Scientist: What stands out at this site is a glutamate on a loop of the target, because several binder side chains crowd around it. The target is the DUF5619 domain-containing protein from Desulfobulbaceae, and the binder is a nanobody. Here are the sequences.

Target: MQEIHITVDGIALDFETAKNIALAVAEKEGDEPMLISWNDRARDKHSPSCVKCELHGAPGWEVYGRNHGGRVRISVNKDDYVFIYS

Starting binder: QVQLQESGGGLVQAGGSLRLSCAASGRTISTYVMGWFRQAPGKEREFVAAVSRRGRNTYNADSVKGRFTISRDNAKNTVSLQMNSLKPEDTAVYYCAASRYSVIDAGDYKYWGQGTQVTVSS

The two are predicted to dock like this:
């Protein structure tokens, strides 16, 4: 899975803004990417929200994205937000 | 504001096929990821399939992969779900939904249809 790291300075970043920035980057790297999983560390929220126990010591949203067609992992501000696109 | 209306549900025997349709009004769906979800009695709402804004990519839940095909027609403002090789466990209310970007989590979908019942008998 390709990893992309984005640093955003000079604005108060929220989930919606981070998601839109990540989408623009994902669309550059692929044709019509679809968001498979994500994590918002500050709010302690992730998608899929129903991901249960992870058996491999990795976060459930990351394992889910990797195993369900994730091609690119976009980290915003040192994993403050992570988006996994197909 | 997008309004979504499902149709095409009904009773079918196991191994049979149905095609669900979702008609959208109020706005074009061309800027939305479109999805189908389902909910069986006593169960949580479950993701079924999604299609990208222009239809270039699709994603299916593992439980329906190879059996169900989502498609869209932006000129007609519609989304369809072709369901083949139906099983009794596919019995549920099926919902059409729209999201600007996310695929799998029902909480990321902004607009929802009223649902159409699909019943698969053995």
């Amino acid at each position: 899975m390709q990893e992309i790291h984005i640093t955003v300075d000079g604005i108060a970043l929220d989930f919606e803004t981070a998601k839109n920035i990540a989408l623009a980057v994902a669309e550059k790297e692929g044709d019509e990417p679809m968001l498979i999983s994500w994590n918002d560390r500050a709010r302690d929220k992730h998608s899929p929200s129903c991901v249960k126990c992870e058996l491999h010591g990795a976060p459930g949203w990351e394992v889910y994205g990797r195993n369900h067609g994730g091609r690119v992992r976009i980290s915003v501000n040192k994993d403050d937000y992570v988006f996994i696109y197909s | 504001q997008v309004q979504l209306q499902e149709s095409g549900g009904g009773l079918v025997q196991a191994g049979g096929s149905l095609r669900l349709s979702c008609a959208a009004s109020g706005r074009t769906i061309s800027t939305y990821v479109m999805g189908w979800f389902r909910q069986a009695p006593g169960k949580e709402r479950e993701f079924v399939a999604a299609v990208s804004r222009r239809g270039r990519n699709t994603y299916n839940a593992d439980s329906v992969k190879g059996r169900f095909t989502i498609s869209r027609d932006n000129a007609k403002n519609t989304v369809s779900l072709q369901m083949n090789s139906l099983k009794p466990e596919d019995t549920a209310v099926y919902y059409c939904a729209a999201s600007r970007y996310s695929v799998i989590d029902a909480g990321d979908y902004k607009y929802w249809g009223q649902g159409t019942q699909v019943t698969v008998s053995s």

Colleague: That glutamate is the target's Glu32. In the starting model, the binder's Ser52, Arg54, Arg56 and Asn57 all contact it, while Arg53 pairs with the target's Glu27. The third binding loop, CDR3, lies along the target's Met34, Leu35, Pro48 and Ser49. Numbering is sequential along each chain. The structures are modelled, and the effects come from computed interface scores, not experiment. Each trial modifies the best design so far.

Scientist: Trial 1 pairs A50W with S52K, both in the second binding loop, CDR2. Ala50 only grazes the target's Met34. Ser52 hydrogen-bonds to Glu32 and packs against Glu32 and Met34. Do these substitutions make the binder bind the target better?

Colleague: No, it is predicted to bind much worse, so the starting design stays. The model gives no reliable placement for either new side chain. A lysine near Glu32 sounds reasonable on charge, so the bulk of Trp50 may be the trouble, but the pair can't be separated.

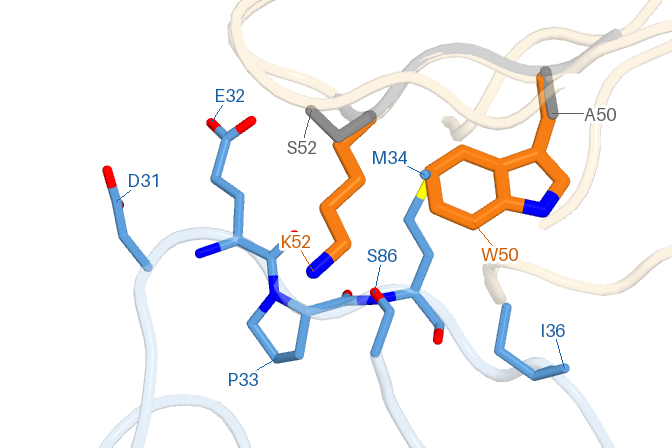
Close-up of A50W and S52K laid onto the earlier design's pose, near the target's Glu32 and Met34, with old side chains gray, new ones orange and target residues blue. Here and below, any dashes link polar atoms that lie close in one sampled model; the text follows the consensus of the predictions, so the two can differ.

Scientist: Trial 2 is N57Y in CDR2 with D105G in CDR3. Asn57 hydrogen-bonds to the backbone of the target's Asp31 and Glu32; Asp105 hydrogen-bonds to Ser49, through both its side chain and its backbone. Do they raise, lower or preserve binding?

Colleague: They lower it, by the prediction, and the starting design is kept. Neither new residue is placed with confidence. Glycine has no side chain to hydrogen-bond with Ser49, which probably hurts, though the tyrosine could share the blame.

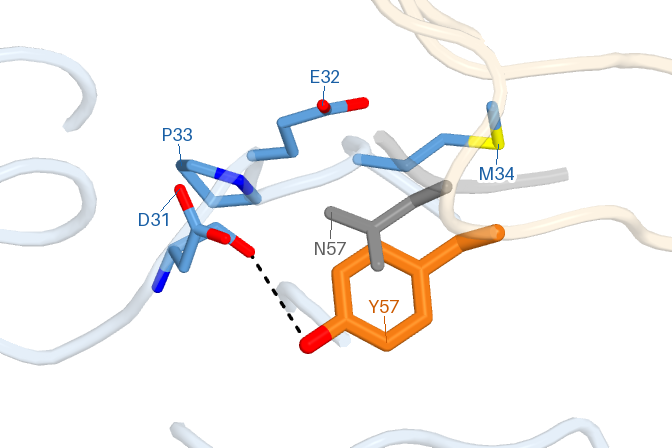
Close-up of N57Y, with the target's Asp31, Glu32, Pro33 and Met34.

Scientist: Trial 3 brings S52K back, this time with D105Q. The old contacts are the ones we've covered: Ser52 with Glu32 and Met34, Asp105 with Ser49. What's the binding verdict?

Colleague: Unfavorable: weaker binding is expected, and the starting design remains the best so far. Again the new side chains have no dependable position. Glutamine is polar but lacks aspartate's charge, which may matter at Ser49. The lysine is just as plausible a culprit.

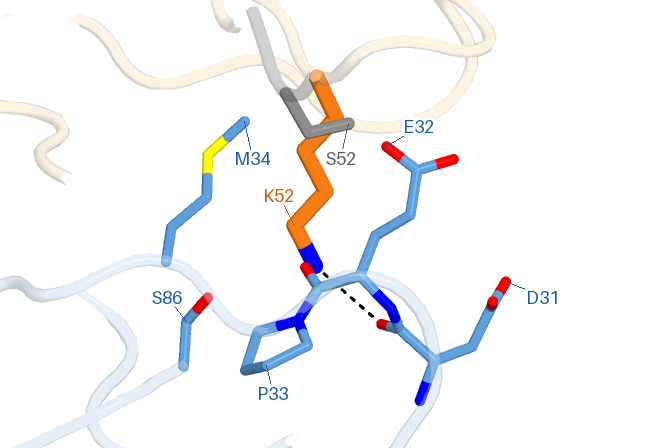
Close-up of S52K, with the target's Asp31, Glu32, Pro33, Met34 and Ser86.

Scientist: Trial 4 combines R53K in CDR2 with D108E in CDR3. Arg53 forms a salt bridge with the target's Glu27, and Asp108 lightly touches Trp38 and Ser47. Will the binder engage the target more strongly?

Colleague: No, about as strongly, according to the prediction, so nothing is carried forward. Lys53 loses the Glu27 salt bridge and only brushes Glu32, while Glu108 now packs against Trp38. Those changes may offset each other, but the pair doesn't show what either does alone.

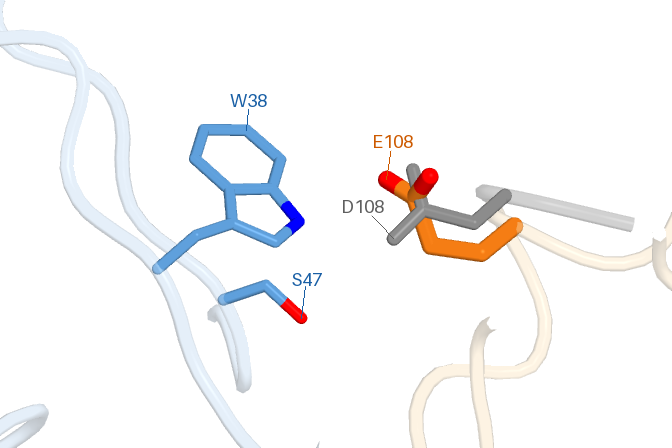
Close-up of D108E, with the target's Trp38 and Ser47.

Scientist: Trial 5 is N57T alone. Asn57 holds the backbone of Asp31 and Glu32 by hydrogen bonds. Does threonine make the binder stick better?

Colleague: No, binding is predicted to stay roughly where it was, and Asn57 is retained. Thr57 gives up those hydrogen bonds and packs on Met34 instead, while the binder's Arg54 gains a salt bridge with Asp31. Threonine's methyl group suits a greasy neighbor like Met34, which perhaps makes up for the lost polar contacts.

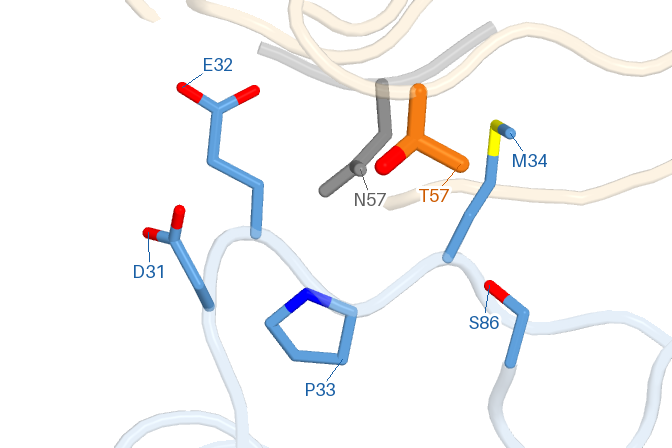
Close-up of N57T, with the target's Asp31, Glu32, Pro33, Met34 and Ser86.

Scientist: Trial 6 is V103W, in the middle of CDR3. Val103 packs on Met34 and pairs backbone to backbone with Leu35. Does the larger side chain make the binder bind better?

Colleague: No, it is predicted to bind worse, and Val103 stays. The model can't settle on a position for Trp103. Tryptophan is far bulkier than valine, so it may simply not fit between the binder and this strand.

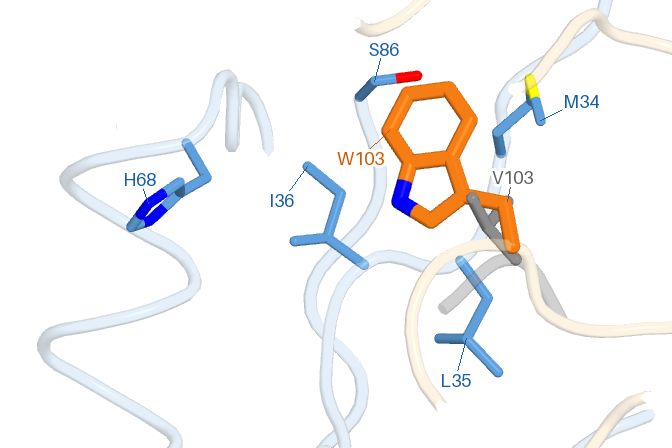
Close-up of V103W, with the target's Met34, Leu35, Ile36, His68 and Ser86.

Scientist: Trial 7 is S102A, next door. Ser102 makes only light contact with the target's Leu35 and Trp38. Does removing the hydroxyl raise, lower or preserve binding?

Colleague: It preserves it, as far as the model can tell, so Ser102 is kept. Ala102 still grazes Leu35, and the binder's Asp108 picks up a hydrogen bond to Ser47. With so little contact to begin with, a small change here probably has little to disturb.

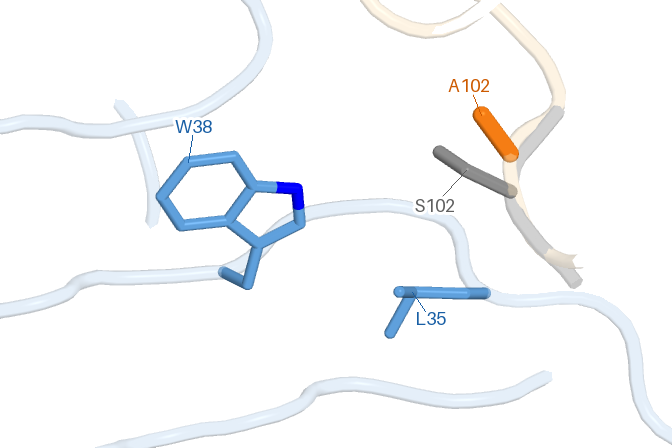
Close-up of S102A, with the target's Leu35 and Trp38.

Scientist: Trial 8 is Y59L, at the end of CDR2. Tyr59 packs on the target's Ile36 and His68. What's the verdict on trading the ring for a smaller aliphatic chain?

Colleague: Favorable: stronger binding is predicted, and Leu59 is carried forward. Leu59 keeps His68 but not Ile36. Meanwhile the binder's Asn57 packs on Met34 and hydrogen-bonds to Ser86, losing its bond to the Asp31 backbone. The smaller side chain may give Asn57 room to shift.

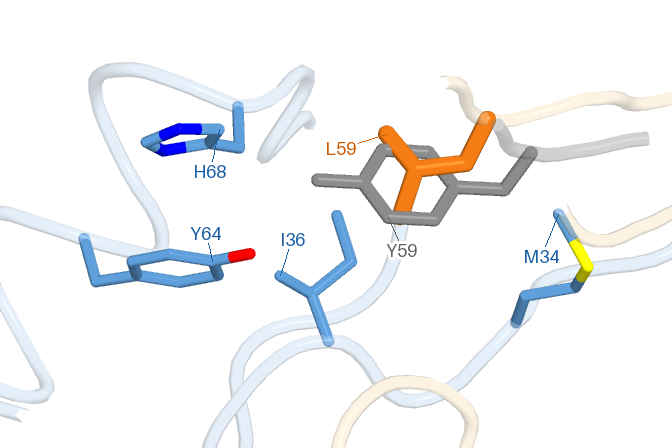
Close-up of Y59L, with the target's Met34, Ile36, Tyr64 and His68.

Scientist: Trial 9 adds Y101S to the Leu59 design. Tyr101, in CDR3, packs on the target's Lys19. Will serine let the binder engage more strongly?

Colleague: Yes, more strongly, by the prediction, so Ser101 joins Leu59 in the best design so far. Ser101 hydrogen-bonds to Lys19, and neighboring Ser102 packs on Leu35, although Arg54 loses its salt bridge with Glu32. A small polar residue plausibly suits a charged lysine better than a large ring does.

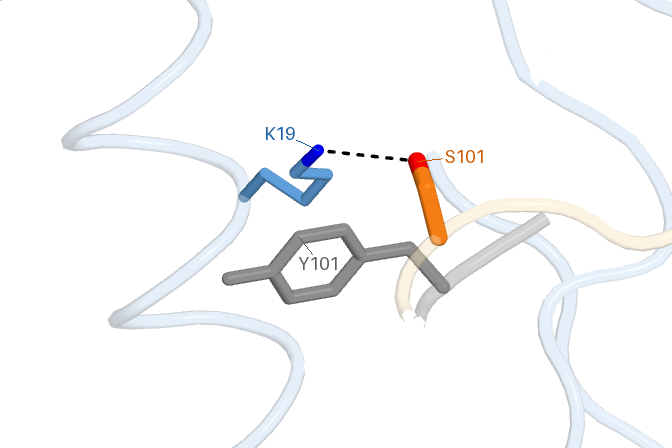
Close-up of Y101S, with the target's Lys19.

Scientist: Trial 10 is D105H. In the current design Asp105 hydrogen-bonds to the target's Ser47 and Ser49 and packs on Pro48 and Ser49. Does histidine make the binder stick better?

Colleague: No, it is predicted to make binding much worse, and Asp105 stays. His105 only packs on Ser47, with every one of those hydrogen bonds gone. Ser101 also loses its bond to Lys19. Aspartate is small and negatively charged, which probably suits this serine-rich loop better than a ring.

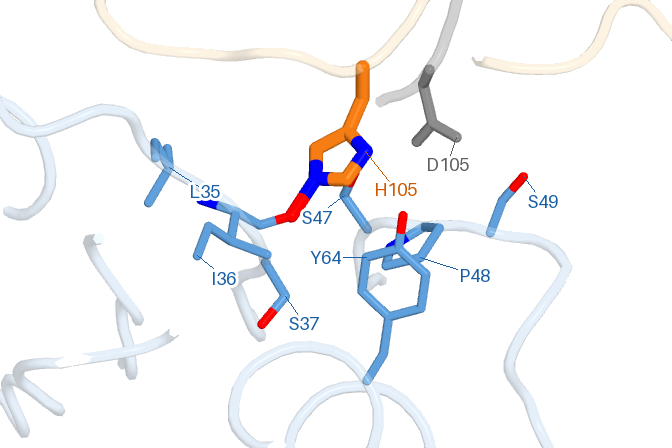
Close-up of D105H, with the target's Ser47, Pro48, Ser49 and Tyr64 among the residues drawn.

Scientist: Trial 11 pairs I104V with D108S, both in CDR3. Ile104 packs on the target's Pro48 and Tyr64, while Asp108 lightly touches Ser47. Do they make the binder bind better?

Colleague: Yes, binding is predicted to go up, and both are carried forward. Val104 keeps the same two packing partners, Ser108 has no steady contact with the target, and Arg54 regains its salt bridge with Glu32. The local contacts don't explain the gain, and the pair leaves open which substitution supplies it.

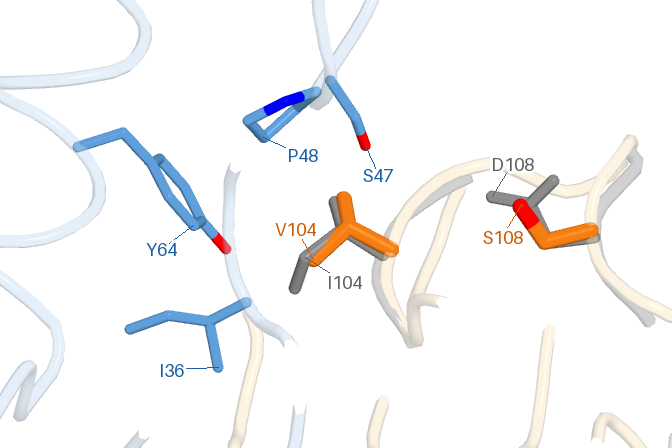
Close-up of I104V and D108S, with the target's Ile36, Ser47, Pro48 and Tyr64.

Scientist: Trial 12 is V103A with V104I, the second restoring the original isoleucine. Val103 packs on Met34 and Ile36 and pairs with Leu35's backbone; Val104 packs on Pro48 and Tyr64. Raise, lower or preserve?

Colleague: Preserve, on the prediction, so both valines stay. Ala103 keeps Met34 and the backbone pairing but not Ile36, and Ile104 keeps only Tyr64. Asn57 loses its bonds to Ser86, while Asp105 gains one to Trp38. All these side chains are nonpolar and modest in size, which may be why so little changes.

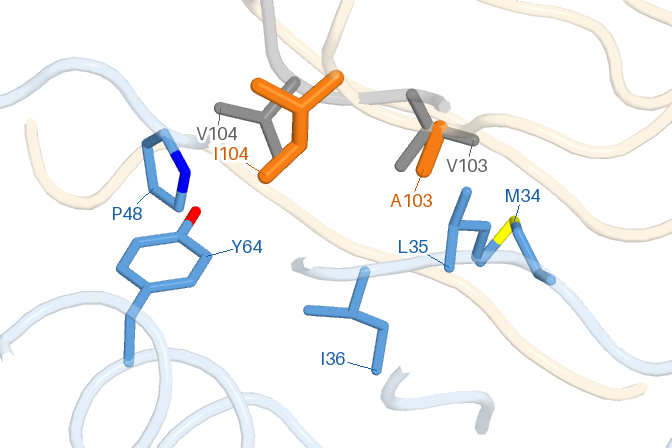
Close-up of V103A and V104I, with the target's Met34, Leu35, Ile36, Pro48 and Tyr64.

Scientist: Trial 13 is L59Y, which puts the original tyrosine back into the improved design. Leu59 packs on His68. What's the verdict?

Colleague: Unfavorable: much weaker binding is predicted, and Leu59 stays. Tyr59 does gain a hydrogen bond to the target's Tyr64 and still packs on His68. But Asn57 loses its bonds to Ser86, the reverse of what came with Y59L, so the larger ring probably costs more around it than it earns itself.

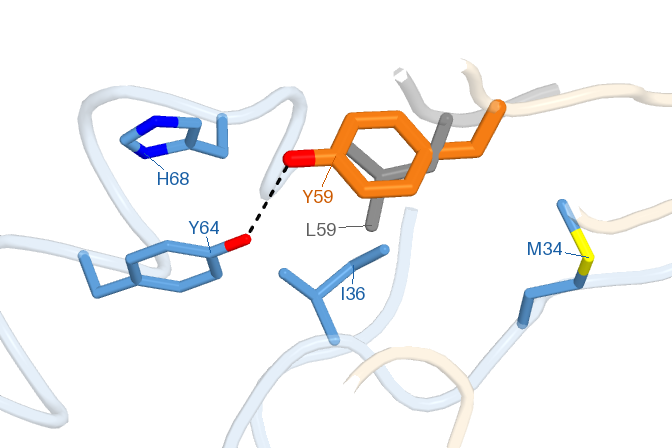
Close-up of L59Y, with the target's Met34, Ile36, Tyr64 and His68.

Scientist: Trial 14 tests V103A by itself. Val103 has the same contacts as before: Met34, Ile36 and the backbone of Leu35. Will alanine let the binder engage more strongly?

Colleague: No, about as strongly, the model suggests, and Val103 is kept. Ala103 gives up Ile36 but holds Met34 and the backbone pairing. Asn57 and Ser101 lose their bonds to Ser86 and Lys19, though Ser101 gains a backbone pairing with Leu35. The backbone contact doesn't need valine's extra bulk, which may explain the tolerance.

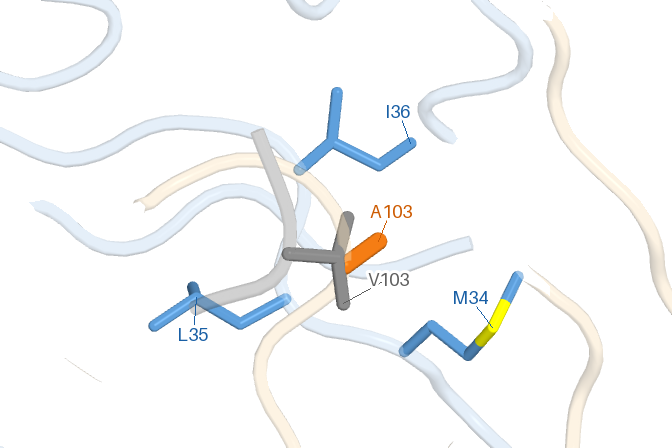
Close-up of V103A, with the target's Met34, Leu35 and Ile36.

Scientist: Trial 15 is S52H. Ser52 hydrogen-bonds to Glu32 and packs on Glu32 and Met34. Does histidine make the binder stick better?

Colleague: No, binding is predicted to be much worse, and Ser52 stays. His52 touches more of the loop, packing on Glu32, Pro33 and Met34 and bonding to Pro33's backbone. Yet its own hydrogen bond to Glu32 is gone, as are Gly55's to Glu32 and Ser101's to Lys19. The larger ring probably displaces its surroundings.

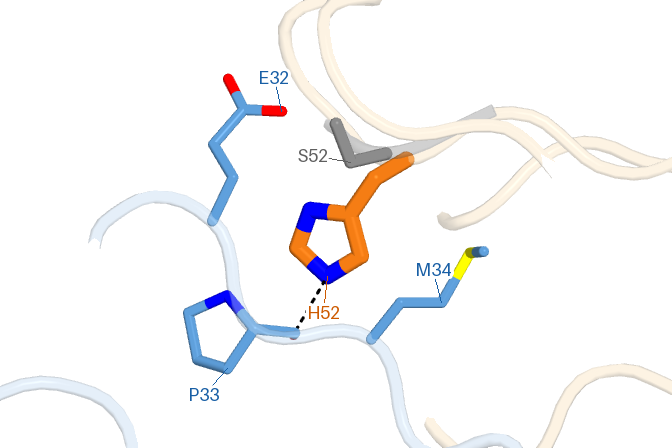
Close-up of S52H, with the target's Glu32, Pro33 and Met34.

Scientist: Trial 16 is V51Y, beside it. Val51 barely reaches Met34. Does tyrosine make the binder bind better?

Colleague: No, it is predicted to bind much worse, so Val51 remains. Tyr51 reaches Met34 no better than valine did, while Asn57 loses its bonds to Ser86 and Ser102 its packing on Leu35. The added bulk likely disturbs the loop without earning a contact.

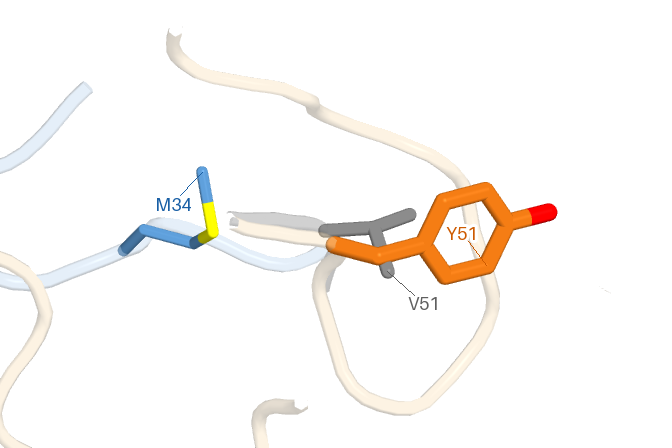
Close-up of V51Y, with the target's Met34.

Scientist: So which design comes out on top?

Colleague: The one carrying Y59L, Y101S, I104V and D108S. Its predicted binding is far stronger than the starting design's, though whether it really binds is unknown.

Final binder: QVQLQESGGGLVQAGGSLRLSCAASGRTISTYVMGWFRQAPGKEREFVAAVSRRGRNTLNADSVKGRFTISRDNAKNTVSLQMNSLKPEDTAVYYCAASRSSVVDAGSYKYWGQGTQVTVSS

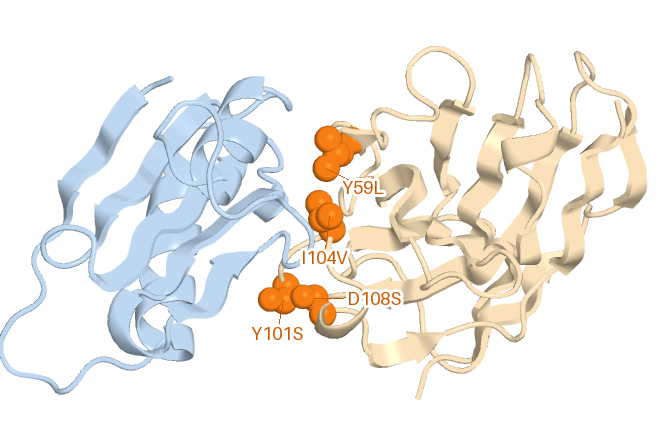
The whole final complex, target pale blue and binder pale orange, with the side chains that differ from the start as orange spheres.

Scientist: What does this target want from a binder, then?

Colleague: Around Glu32, the predictions favor a small Ser52 backed by arginines. Arg54 and Arg56 pair with Asp31 and Glu32, and Arg53 with Glu27, but none of the three is tested alone. Histidine at 52 looks costly; lysine appears only in weaker pairs.

At 57, asparagine or threonine is acceptable, and tyrosine is doubtful. Leucine is favored over tyrosine at 59, in both directions of the swap. Bulk at 51 is disfavored, and probably at 50, though that was tested only alongside S52K.

Scientist: And CDR3?

Colleague: Serine is favored at 101, facing Lys19. Position 102 tolerates serine or alanine. At 103, valine or alanine serves against Met34, but tryptophan doesn't. A modest aliphatic residue suits 104, against Pro48 and Tyr64. Aspartate is the best supported choice at 105, by Ser47 and Ser49: histidine alone looks costly, and glycine and glutamine appear only in weaker pairs. Serine at 108 comes with a gain it shares with I104V.

Overall, the predictions favor positive charge for the acidic loop, small polar or aliphatic side chains along the strand, and no large rings at the tight positions.